# A nanobody against the helical face of a DUF1320 protein

An arginine stands out from one helix of the target, a DUF1320 domain-containing protein from Pseudomonadaceae, and meets the starting nanobody in two ways: it rests against a framework leucine and pairs its charge with a CDR2 aspartate. Around it lies a largely helical surface where basic side chains mingle with tyrosines and aliphatic groups. All structures and binding outcomes here are computed predictions, and none comes from an assay.

Target sequence: MSYATYQNYLDEFGTDDVPEDGESRIPRAIEKSSRLADSYIRAGGLATPLVDELAIGDIRGHVLDIARYYAWSDNPGDELRKRYEDATRWFEGLASGRNRLQTSEQSSVKTGFHNVRIIRS

Starting nanobody: EVQLVESGGGLVQPGGSLTLSCAASGFSISNYIMAWYRQAPGKKRELVAGILPLDVKDYMDSVKGRFTISRDNAKNSVYLQMNSLRAEDTAVYYCAAYSFKSLDDYDYWGQGTLVTVSS

A model of the two together, with the target as the first chain:
């Protein structure tokens, strides 16, 4: 199960941020990154795979940062390594309770008003 | 040479306990996600427990509260403490290692150790 697509990768990083053999490597990298995310999500007490689009949205950028690092694993450079480490630290926060996923049920607190009003808090 | 060697399996009565061990060689487990899987006859292999770097742990629902995964990086070993064993826990248990640092690293599997829970 993957939380991002090849097109998501291209939209995020650009079509020139594709390594040799990237059409094969990037989908594999996204799948591997998504598996790592699932391990942290389960450690935080949540079911996997995620199906809630708000929850997936919270993690997609992090999944992509990790996937980019994997895709360039022969020569990733300092920037990719730093983004990988930041994304991994964010996922560790799910396990520790420092970070929480948004869900569609939580964002529907607007139901205390008229139908369709989103409440910001 | 990379190896994962499981031990500690055996015959135990329902309600009993066992500790499985997995000794790794040829790589450092500190940089891997380590996991225990099990496979009963005629069934698919299923994840039992995983331990990430920094000892973040996850468990399948069916074993939560009964099983505990742990690691000892100095001994390069991973353990599965199994308590309150039930007949449905009977399976071959496999140790696995998953790299999370490189797309080109292999995943590794042990040969398995048999656990039989029976009166």
């Amino acid at each position: 199960m993957s939380y991002a697509t090849y097109q998501n990768y291209l939209d995020e990083f650009g079509t020139d941020d594709v390594p040799e053999d990237g059409e094969s490597r990037i989908p594999r990298a996204i799948e591997k990154s998504s598996r790592l995310a699932d391990s942290y999500i389960r450690a935080g007490g949540l079911a996997t795979p995620l199906v809630d689009e708000l929850a997936i949205g919270d993690i997609r950028g992090h999944v992509l940062d990790i996937a980019r690092y994997y895709a360039w694993s022969d020569n990733p450079g300092d920037e990719l390594r730093k983004r990988y480490e930041d994304a991994t630290r964010w996922f560790e926060g799910l396990a520790s309770g420092r970070n929480r996923l948004q869900t569609s049920e939580q964002s529907s607190v607007k139901t205390g008003f008229h139908n369709v009003r989103i409440i910001r808090s | 040479e990379v190896q994962l060697v499981e031990s500690g399996g055996g015959l135990v009565q329902p309600g009993g306990s066992l500790t499985l061990s997995c000794a790794a060689s040829g790589f450092s487990i500190s940089n891997y996600i380590m996991a225990w899987y099990r496979q009963a006859p005629g069934k698919k292999r299923e994840l039992v427990a995983g331990i990430l770097p920094l000892d973040v742990k996850d468990y399948m629902d069916s074993v939560k509260g009964r099983f505990t995964i742990s690691r000892d990086n100095a001994k390069n070993s991973v353990y599965l403490q199994m308590n309150s064993l039930r007949a449905e826990d009977t399976a071959v248990y496999y140790c696995a290692a998953y790299s999370f640092k490189s797309l080109d690293d292999y995943d590794y599997w042990g040969q398995g150790t048999l656990v039989t829970v029976s009166s």

Numbering is sequential along each chain and follows no antibody scheme; the arginine is target Arg42. Each variant is made from the best design so far, called the template, and changes are always in the binder.

## CDR1 and the tip of CDR2

The first variant changes isoleucine 29 to leucine, at a CDR1 position with no lasting contact to the target. The change is predicted to be neutral, and the template stays. Leucine makes no lasting contact either, as one might expect of a swap between isomers away from the interface.

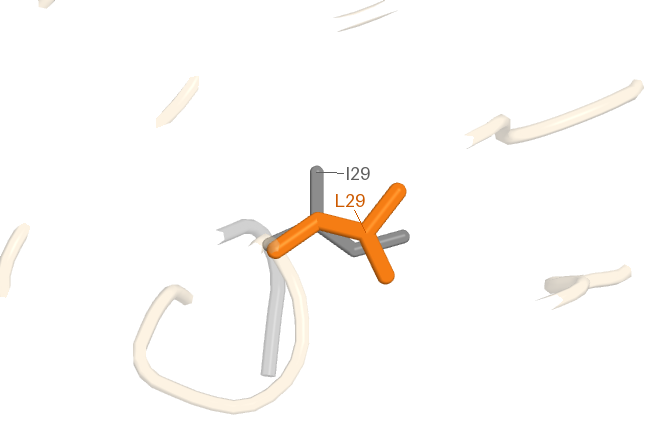
Isoleucine 29 to leucine, with the old side chain gray and the new one orange; target residues, blue in close-ups, are too distant to appear here. Throughout, dashed lines are the polar contacts of just the one model drawn; the text counts only contacts that most of the models share.

In CDR2, leucine 54 to lysine replaces a side chain that only grazes target Glu92. The result is a large predicted gain, and this variant becomes the template. Lys54 lies against Glu92 and forms a salt bridge with it. The likely reason is that a long, positively charged side chain offers the carboxylate a partner, which leucine cannot.

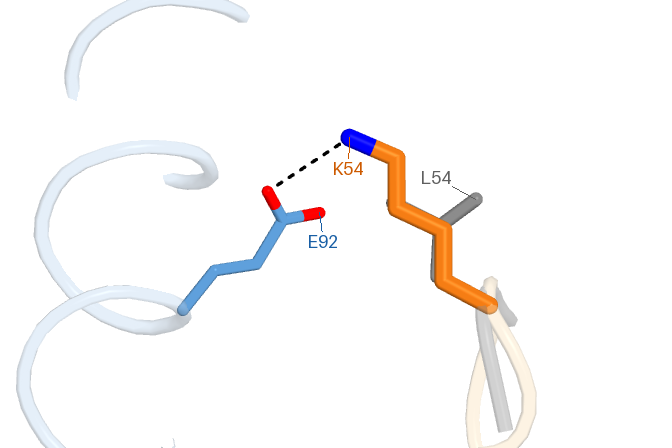
Leucine 54 to lysine, beside target Glu92.

## Around the target's tyrosines

Phenylalanine 100 to valine shrinks a CDR3 residue that makes backbone hydrogen bonds with target Tyr70 and Tyr84. Predicted binding is essentially unchanged, so phenylalanine stays. Valine keeps both bonds, which suggests that they do not depend on an aromatic ring.

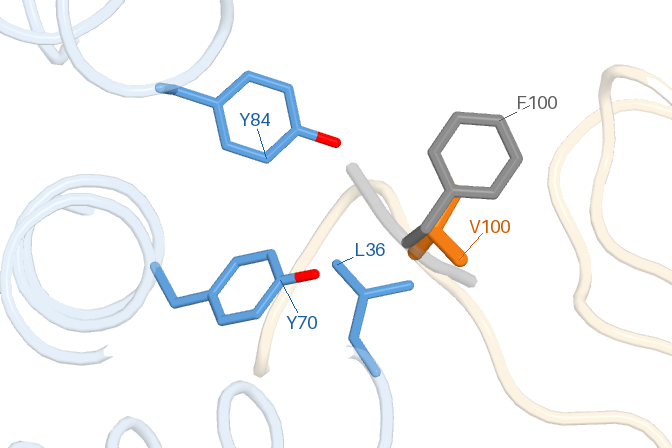
Phenylalanine 100 to valine, with target Leu36, Tyr70 and Tyr84.

Leucine 52 to tyrosine alters a CDR2 residue seated on target Ser39 and Tyr40. This is predicted to weaken binding greatly and is dropped. The variant cannot be placed reliably on the target, so there are no new contacts to read. Perhaps the long, rigid phenol does not fit a space that suits leucine.

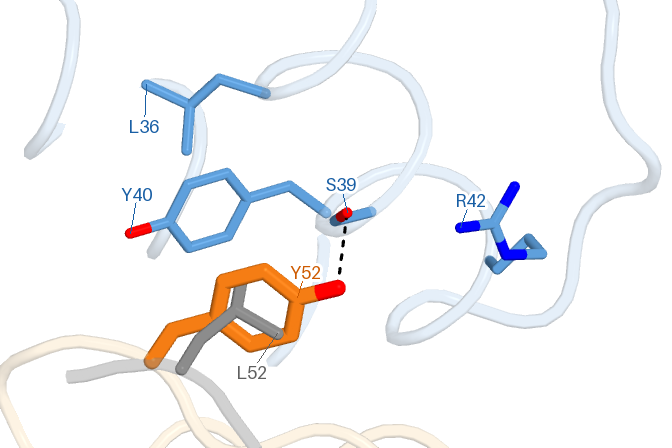
Leucine 52 to tyrosine, with target Leu36, Ser39, Tyr40 and Arg42.

Lysine 101 to glycine removes a CDR3 side chain at a position that brushes target Tyr69, Tyr70 and Tyr84. The change is computed to be unfavorable, and lysine is retained. Gly101 still skims Tyr69 and Tyr70, so the contacts explain little. Glycine may make the loop more flexible and costlier to order.

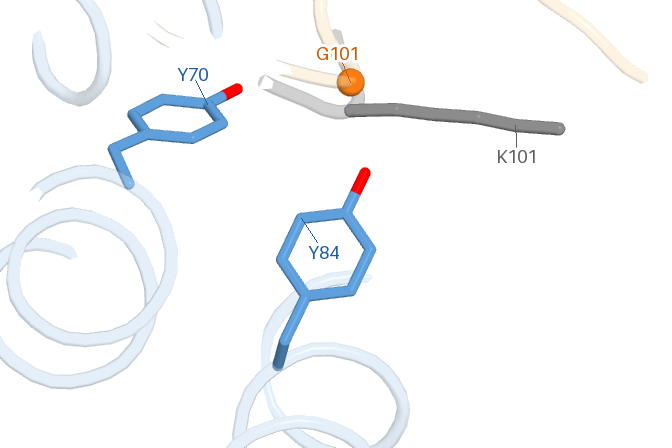
Lysine 101 to glycine, near target Tyr70 and Tyr84.

## CDR3 along the basic helix

Binder Leu103 nestles among target Arg25, Arg28, Ala29, Lys32 and Tyr70. Changing leucine 103 to aspartate brings a large predicted loss, and the template stands. No trustworthy bound arrangement emerges. An acid might seem suited to such basic neighbors, but arginine and lysine carry their charges on long hydrocarbon stems. Those stems, with the alanine and tyrosine, probably form a nonpolar seat.

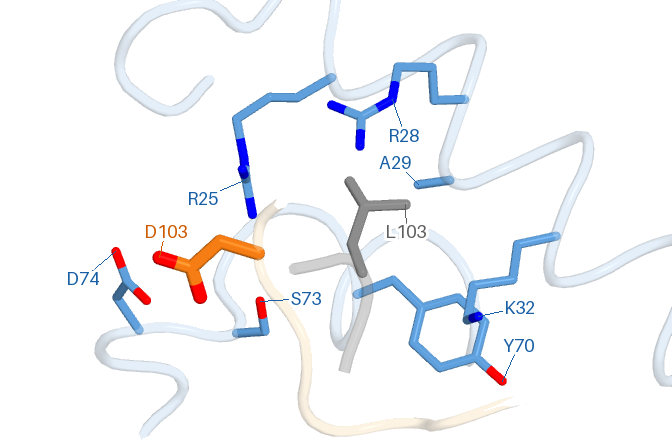
Leucine 103 to aspartate, with the variant laid onto the earlier design's pose, among target Arg25, Arg28, Ala29, Lys32, Tyr70, Ser73 and Asp74.

Tyrosine 98 to aspartate puts an acid elsewhere in CDR3, replacing a ring that leans on target Arg35. It is predicted to strengthen binding and is carried forward alongside Lys54. Asp98 forms a salt bridge with target Lys32, plausibly the source of the gain.

The rest of the interface adjusts and may contribute too. Binder Asp58 leaves target Ala43 to pack against and hydrogen bond with target Ser39, while framework Met60 settles on target Arg42. The backbone hydrogen bonds from binder Ser99 to target Lys32 and from binder Phe100 to target Tyr70 disappear.

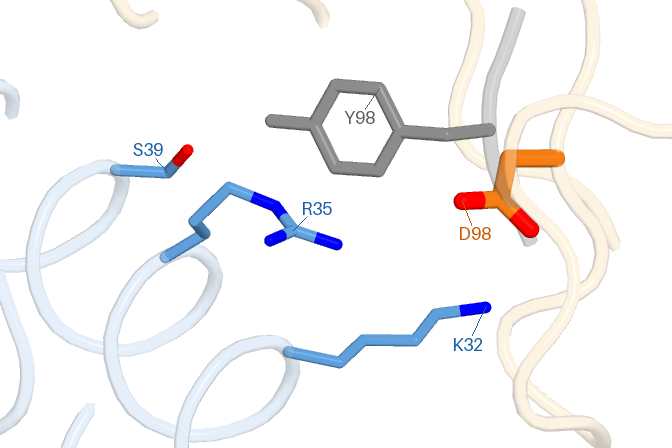
Tyrosine 98 to aspartate, with target Lys32, Arg35 and Ser39.

## Across CDR2 and CDR3

One variant combines aspartate 58 to arginine with lysine 101 to glutamine. In the template, Asp58 hydrogen bonds to target Ser39 and pairs with target Arg42, while Lys101 just reaches target Ser73. The combination is predicted to be strongly deleterious and is set aside. The nanobody shifts, with Arg58 resting on target Ala43, Gln101 brushing target Tyr69, Tyr70 and Tyr84, and the bridge from binder Asp98 to target Lys32 broken. Repulsion from Arg42 is the natural suspect, although the two changes are not separated.

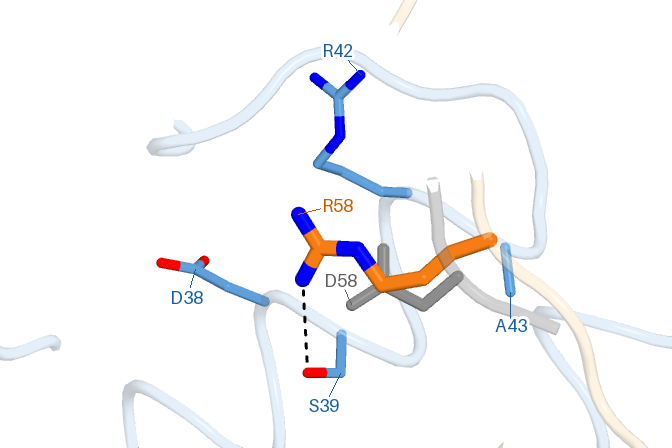
Aspartate 58 to arginine, with target Asp38, Ser39, Arg42 and Ala43.

Lysine 54 to arginine comes together with serine 102 to tyrosine. Lys54 pairs with target Glu92, and Ser102 has a backbone hydrogen bond with target Lys32. The pair is predicted to be harmless but offers no advantage, so neither is kept. Both interactions survive, though Arg54 also sits near the like charge of target Arg89. Either basic side chain seems able to serve Glu92.

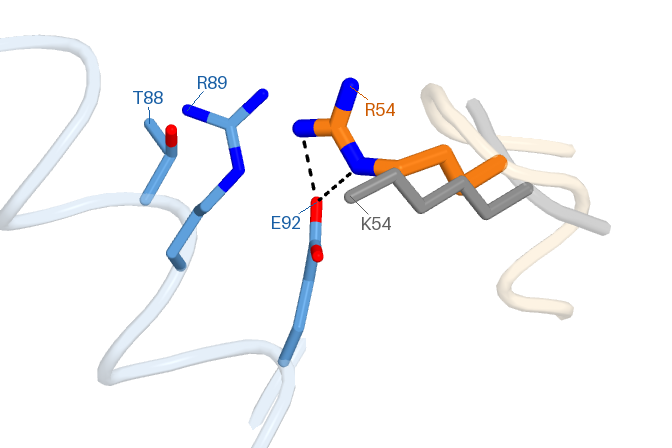
Lysine 54 to arginine, with target Thr88, Arg89 and Glu92.

Leucine 52 to phenylalanine and aspartate 98 to tryptophan replace, respectively, the residue on target Ser39 and Tyr40 and the partner of target Lys32. Together they are computed to be highly unfavorable, and the template is unchanged. Phe52 touches the same residues as leucine, while Trp98 lies on target Arg35 and the salt bridge is gone. The lost charge pair, an awkward ring at position 52, or both could be responsible.

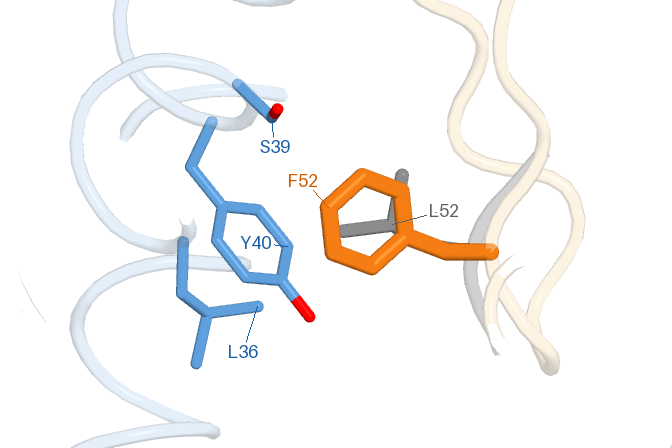
Leucine 52 to phenylalanine, with target Leu36, Ser39 and Tyr40.

Leucine 103 to aspartate now appears on the template that carries Asp98, where the leucine contacts target Arg25, Arg28, Ala29 and Tyr70. The change is predicted to be harmful, and leucine remains. This time the contacts can be read, and Asp103 retains only a glancing touch on Arg28. That supports the idea that this seat calls for nonpolar bulk.

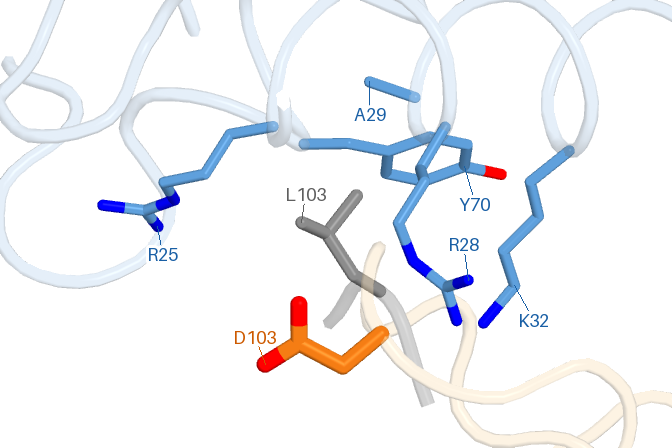
Leucine 103 to aspartate, with target Arg25, Arg28, Ala29, Lys32 and Tyr70.

Another variant joins aspartate 58 to lysine with phenylalanine 100 to glutamate. Asp58 engages target Ser39 and Arg42, and Phe100 now lies against target Lys32, Leu36 and Tyr70. A large predicted loss follows, and both changes are discarded. The modelled complex is too uncertain to interpret. Lysine could repel Arg42 and glutamate could be costly to bury beside Leu36, but their shares cannot be told apart.

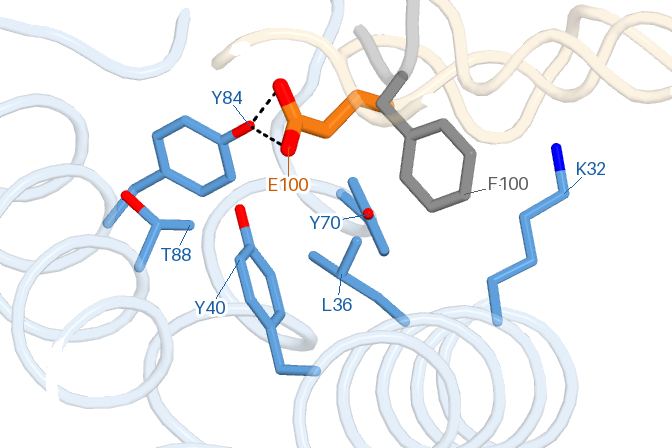
Phenylalanine 100 to glutamate, with target Lys32, Leu36, Tyr40, Tyr70, Tyr84 and Thr88.

## Around target Lys32

The binder's tyrosine 32 to phenylalanine is paired with phenylalanine 100 to proline. The CDR1 tyrosine has no persistent target contact, whereas Phe100 covers target Lys32, Leu36 and Tyr70. The outcome is predicted to be neutral, and the template is kept. Phe32 remains out of contact, and Pro100 only grazes Tyr70. New contacts may compensate, since binder Ser99 regains its backbone hydrogen bond with target Lys32 and binder Asp105 meets target Arg35.

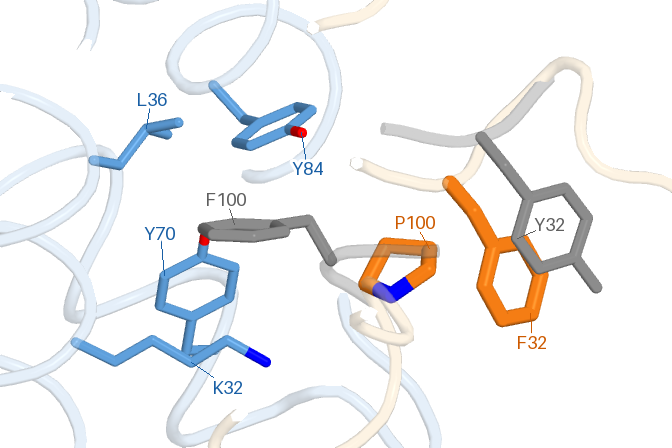
Phenylalanine 100 to proline and tyrosine 32 to phenylalanine, with target Lys32, Leu36, Tyr70 and Tyr84.

Aspartate 104 to glycine strips the side chain from a residue linked to target Lys32 by a backbone hydrogen bond. Computed binding stays about level, and aspartate is retained. Glycine makes the same bond, so the carboxylate appears to add little in this template.

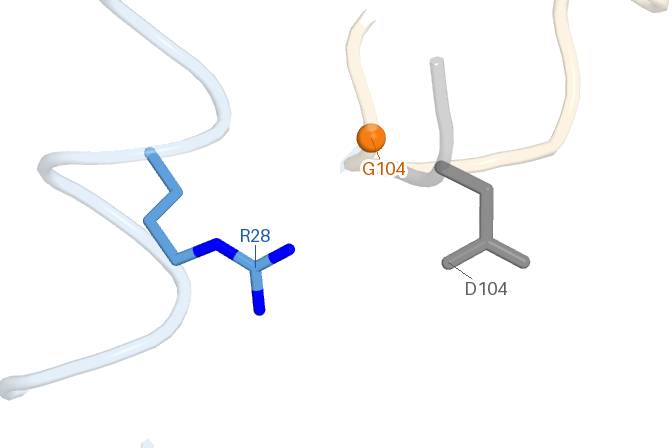
Aspartate 104 to glycine, near target Arg28.

## The CDR2 and CDR3 contact patches

Lysine 54 to asparagine accompanies leucine 103 to glutamine. The lysine bridges to target Glu92, and the leucine sits among target Arg25, Arg28, Ala29 and Tyr70. This variant is predicted to weaken binding sharply and is not adopted. Asn54 hydrogen bonds to target Tyr40 and Glu92 but cannot form a salt bridge. Gln103 holds only Arg28, through packing and a backbone hydrogen bond. The new polar contacts apparently fail to repay the lost charge pair and nonpolar packing, though neither change can be blamed alone.

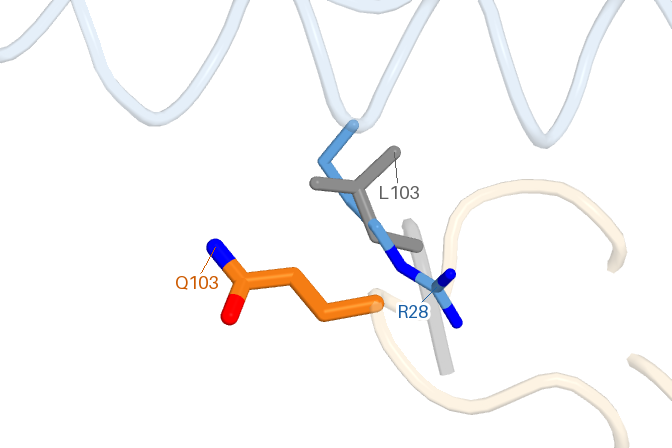
Leucine 103 to glutamine, with the old binder laid onto the new pose, beside target Arg28.

Lysine 57 to aspartate reverses the charge of a CDR2 residue in light contact with target Ala43. It is predicted to be very harmful, so lysine stays. Asp57 touches Ala43 just as lightly, and the local contacts do not explain so large an effect. Binder Val56 does lose target Tyr40, and binder Met60 loses target Arg42, hinting that this whole stretch sits less snugly.

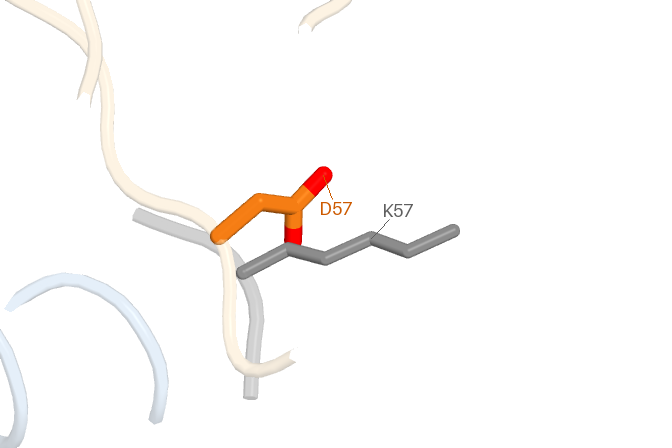
Lysine 57 to aspartate, with no target residue near enough to be drawn.

Phenylalanine 100 to leucine is combined with leucine 103 to isoleucine. Phe100 rests on target Lys32, Leu36 and Tyr70, and Leu103 on target Arg25, Arg28, Ala29 and Tyr70. The pair is predicted to be beneficial and enters the template. Leu100 contacts Leu36 and makes a backbone hydrogen bond with Tyr70, while Ile103 keeps its predecessor's neighbors. The aliphatic pair may fit the helical surface more closely, but the gain cannot be assigned to either change.

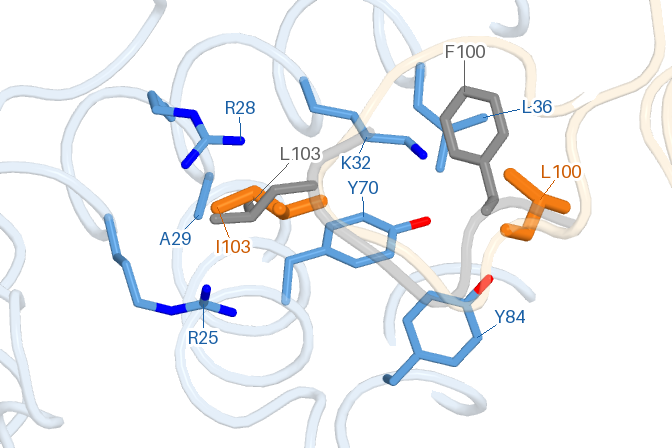
Leucine 103 to isoleucine and phenylalanine 100 to leucine, with target Arg25, Arg28, Ala29, Lys32, Leu36, Tyr70 and Tyr84.

## The whole interface

That variant is the best of the series, with a large predicted gain over the start and a confidently modelled interface. It carries leucine 54 to lysine, tyrosine 98 to aspartate, phenylalanine 100 to leucine and leucine 103 to isoleucine.

Final nanobody: EVQLVESGGGLVQPGGSLTLSCAASGFSISNYIMAWYRQAPGKKRELVAGILPKDVKDYMDSVKGRFTISRDNAKNSVYLQMNSLRAEDTAVYYCAADSLKSIDDYDYWGQGTLVTVSS

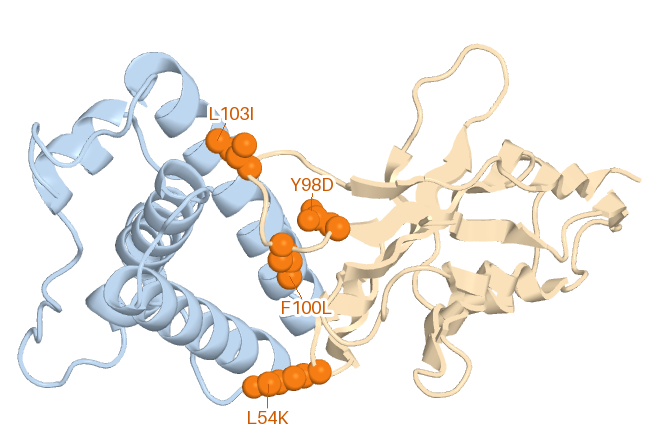
The whole final complex, with the target pale blue, the binder pale orange and the side chains that differ from the start as orange spheres.

The predictions favor a binder that answers this target's charges at particular places. The clearest are a basic side chain at position 54 for target Glu92 and an aspartate at 98 for target Lys32, each supported by a single change. They also favor keeping Asp58, which joins binder Met60 on target Arg42, although its replacements appear only alongside other changes. In the final model, binder Asp104 and Asp105 add salt bridges to target Arg28 and Arg35, respectively, but their value there is untested.

Between the charges, the predictions favor medium-sized aliphatic side chains: leucine at 52 against target Ser39 and Tyr40, and leucine or isoleucine at 103 among target Arg25, Arg28, Ala29 and Tyr70. Position 100 accepts several nonpolar shapes, with leucine in the best design.

They argue against aspartate at 103 despite its basic surroundings, and against tyrosine at 52, aspartate at 57 and glycine at 101. With less certainty, because the evidence comes from paired changes, they also disfavor a positive charge at 58, phenylalanine at 52, asparagine at 54, tryptophan at 98, glutamate at 100 and glutamine at 103.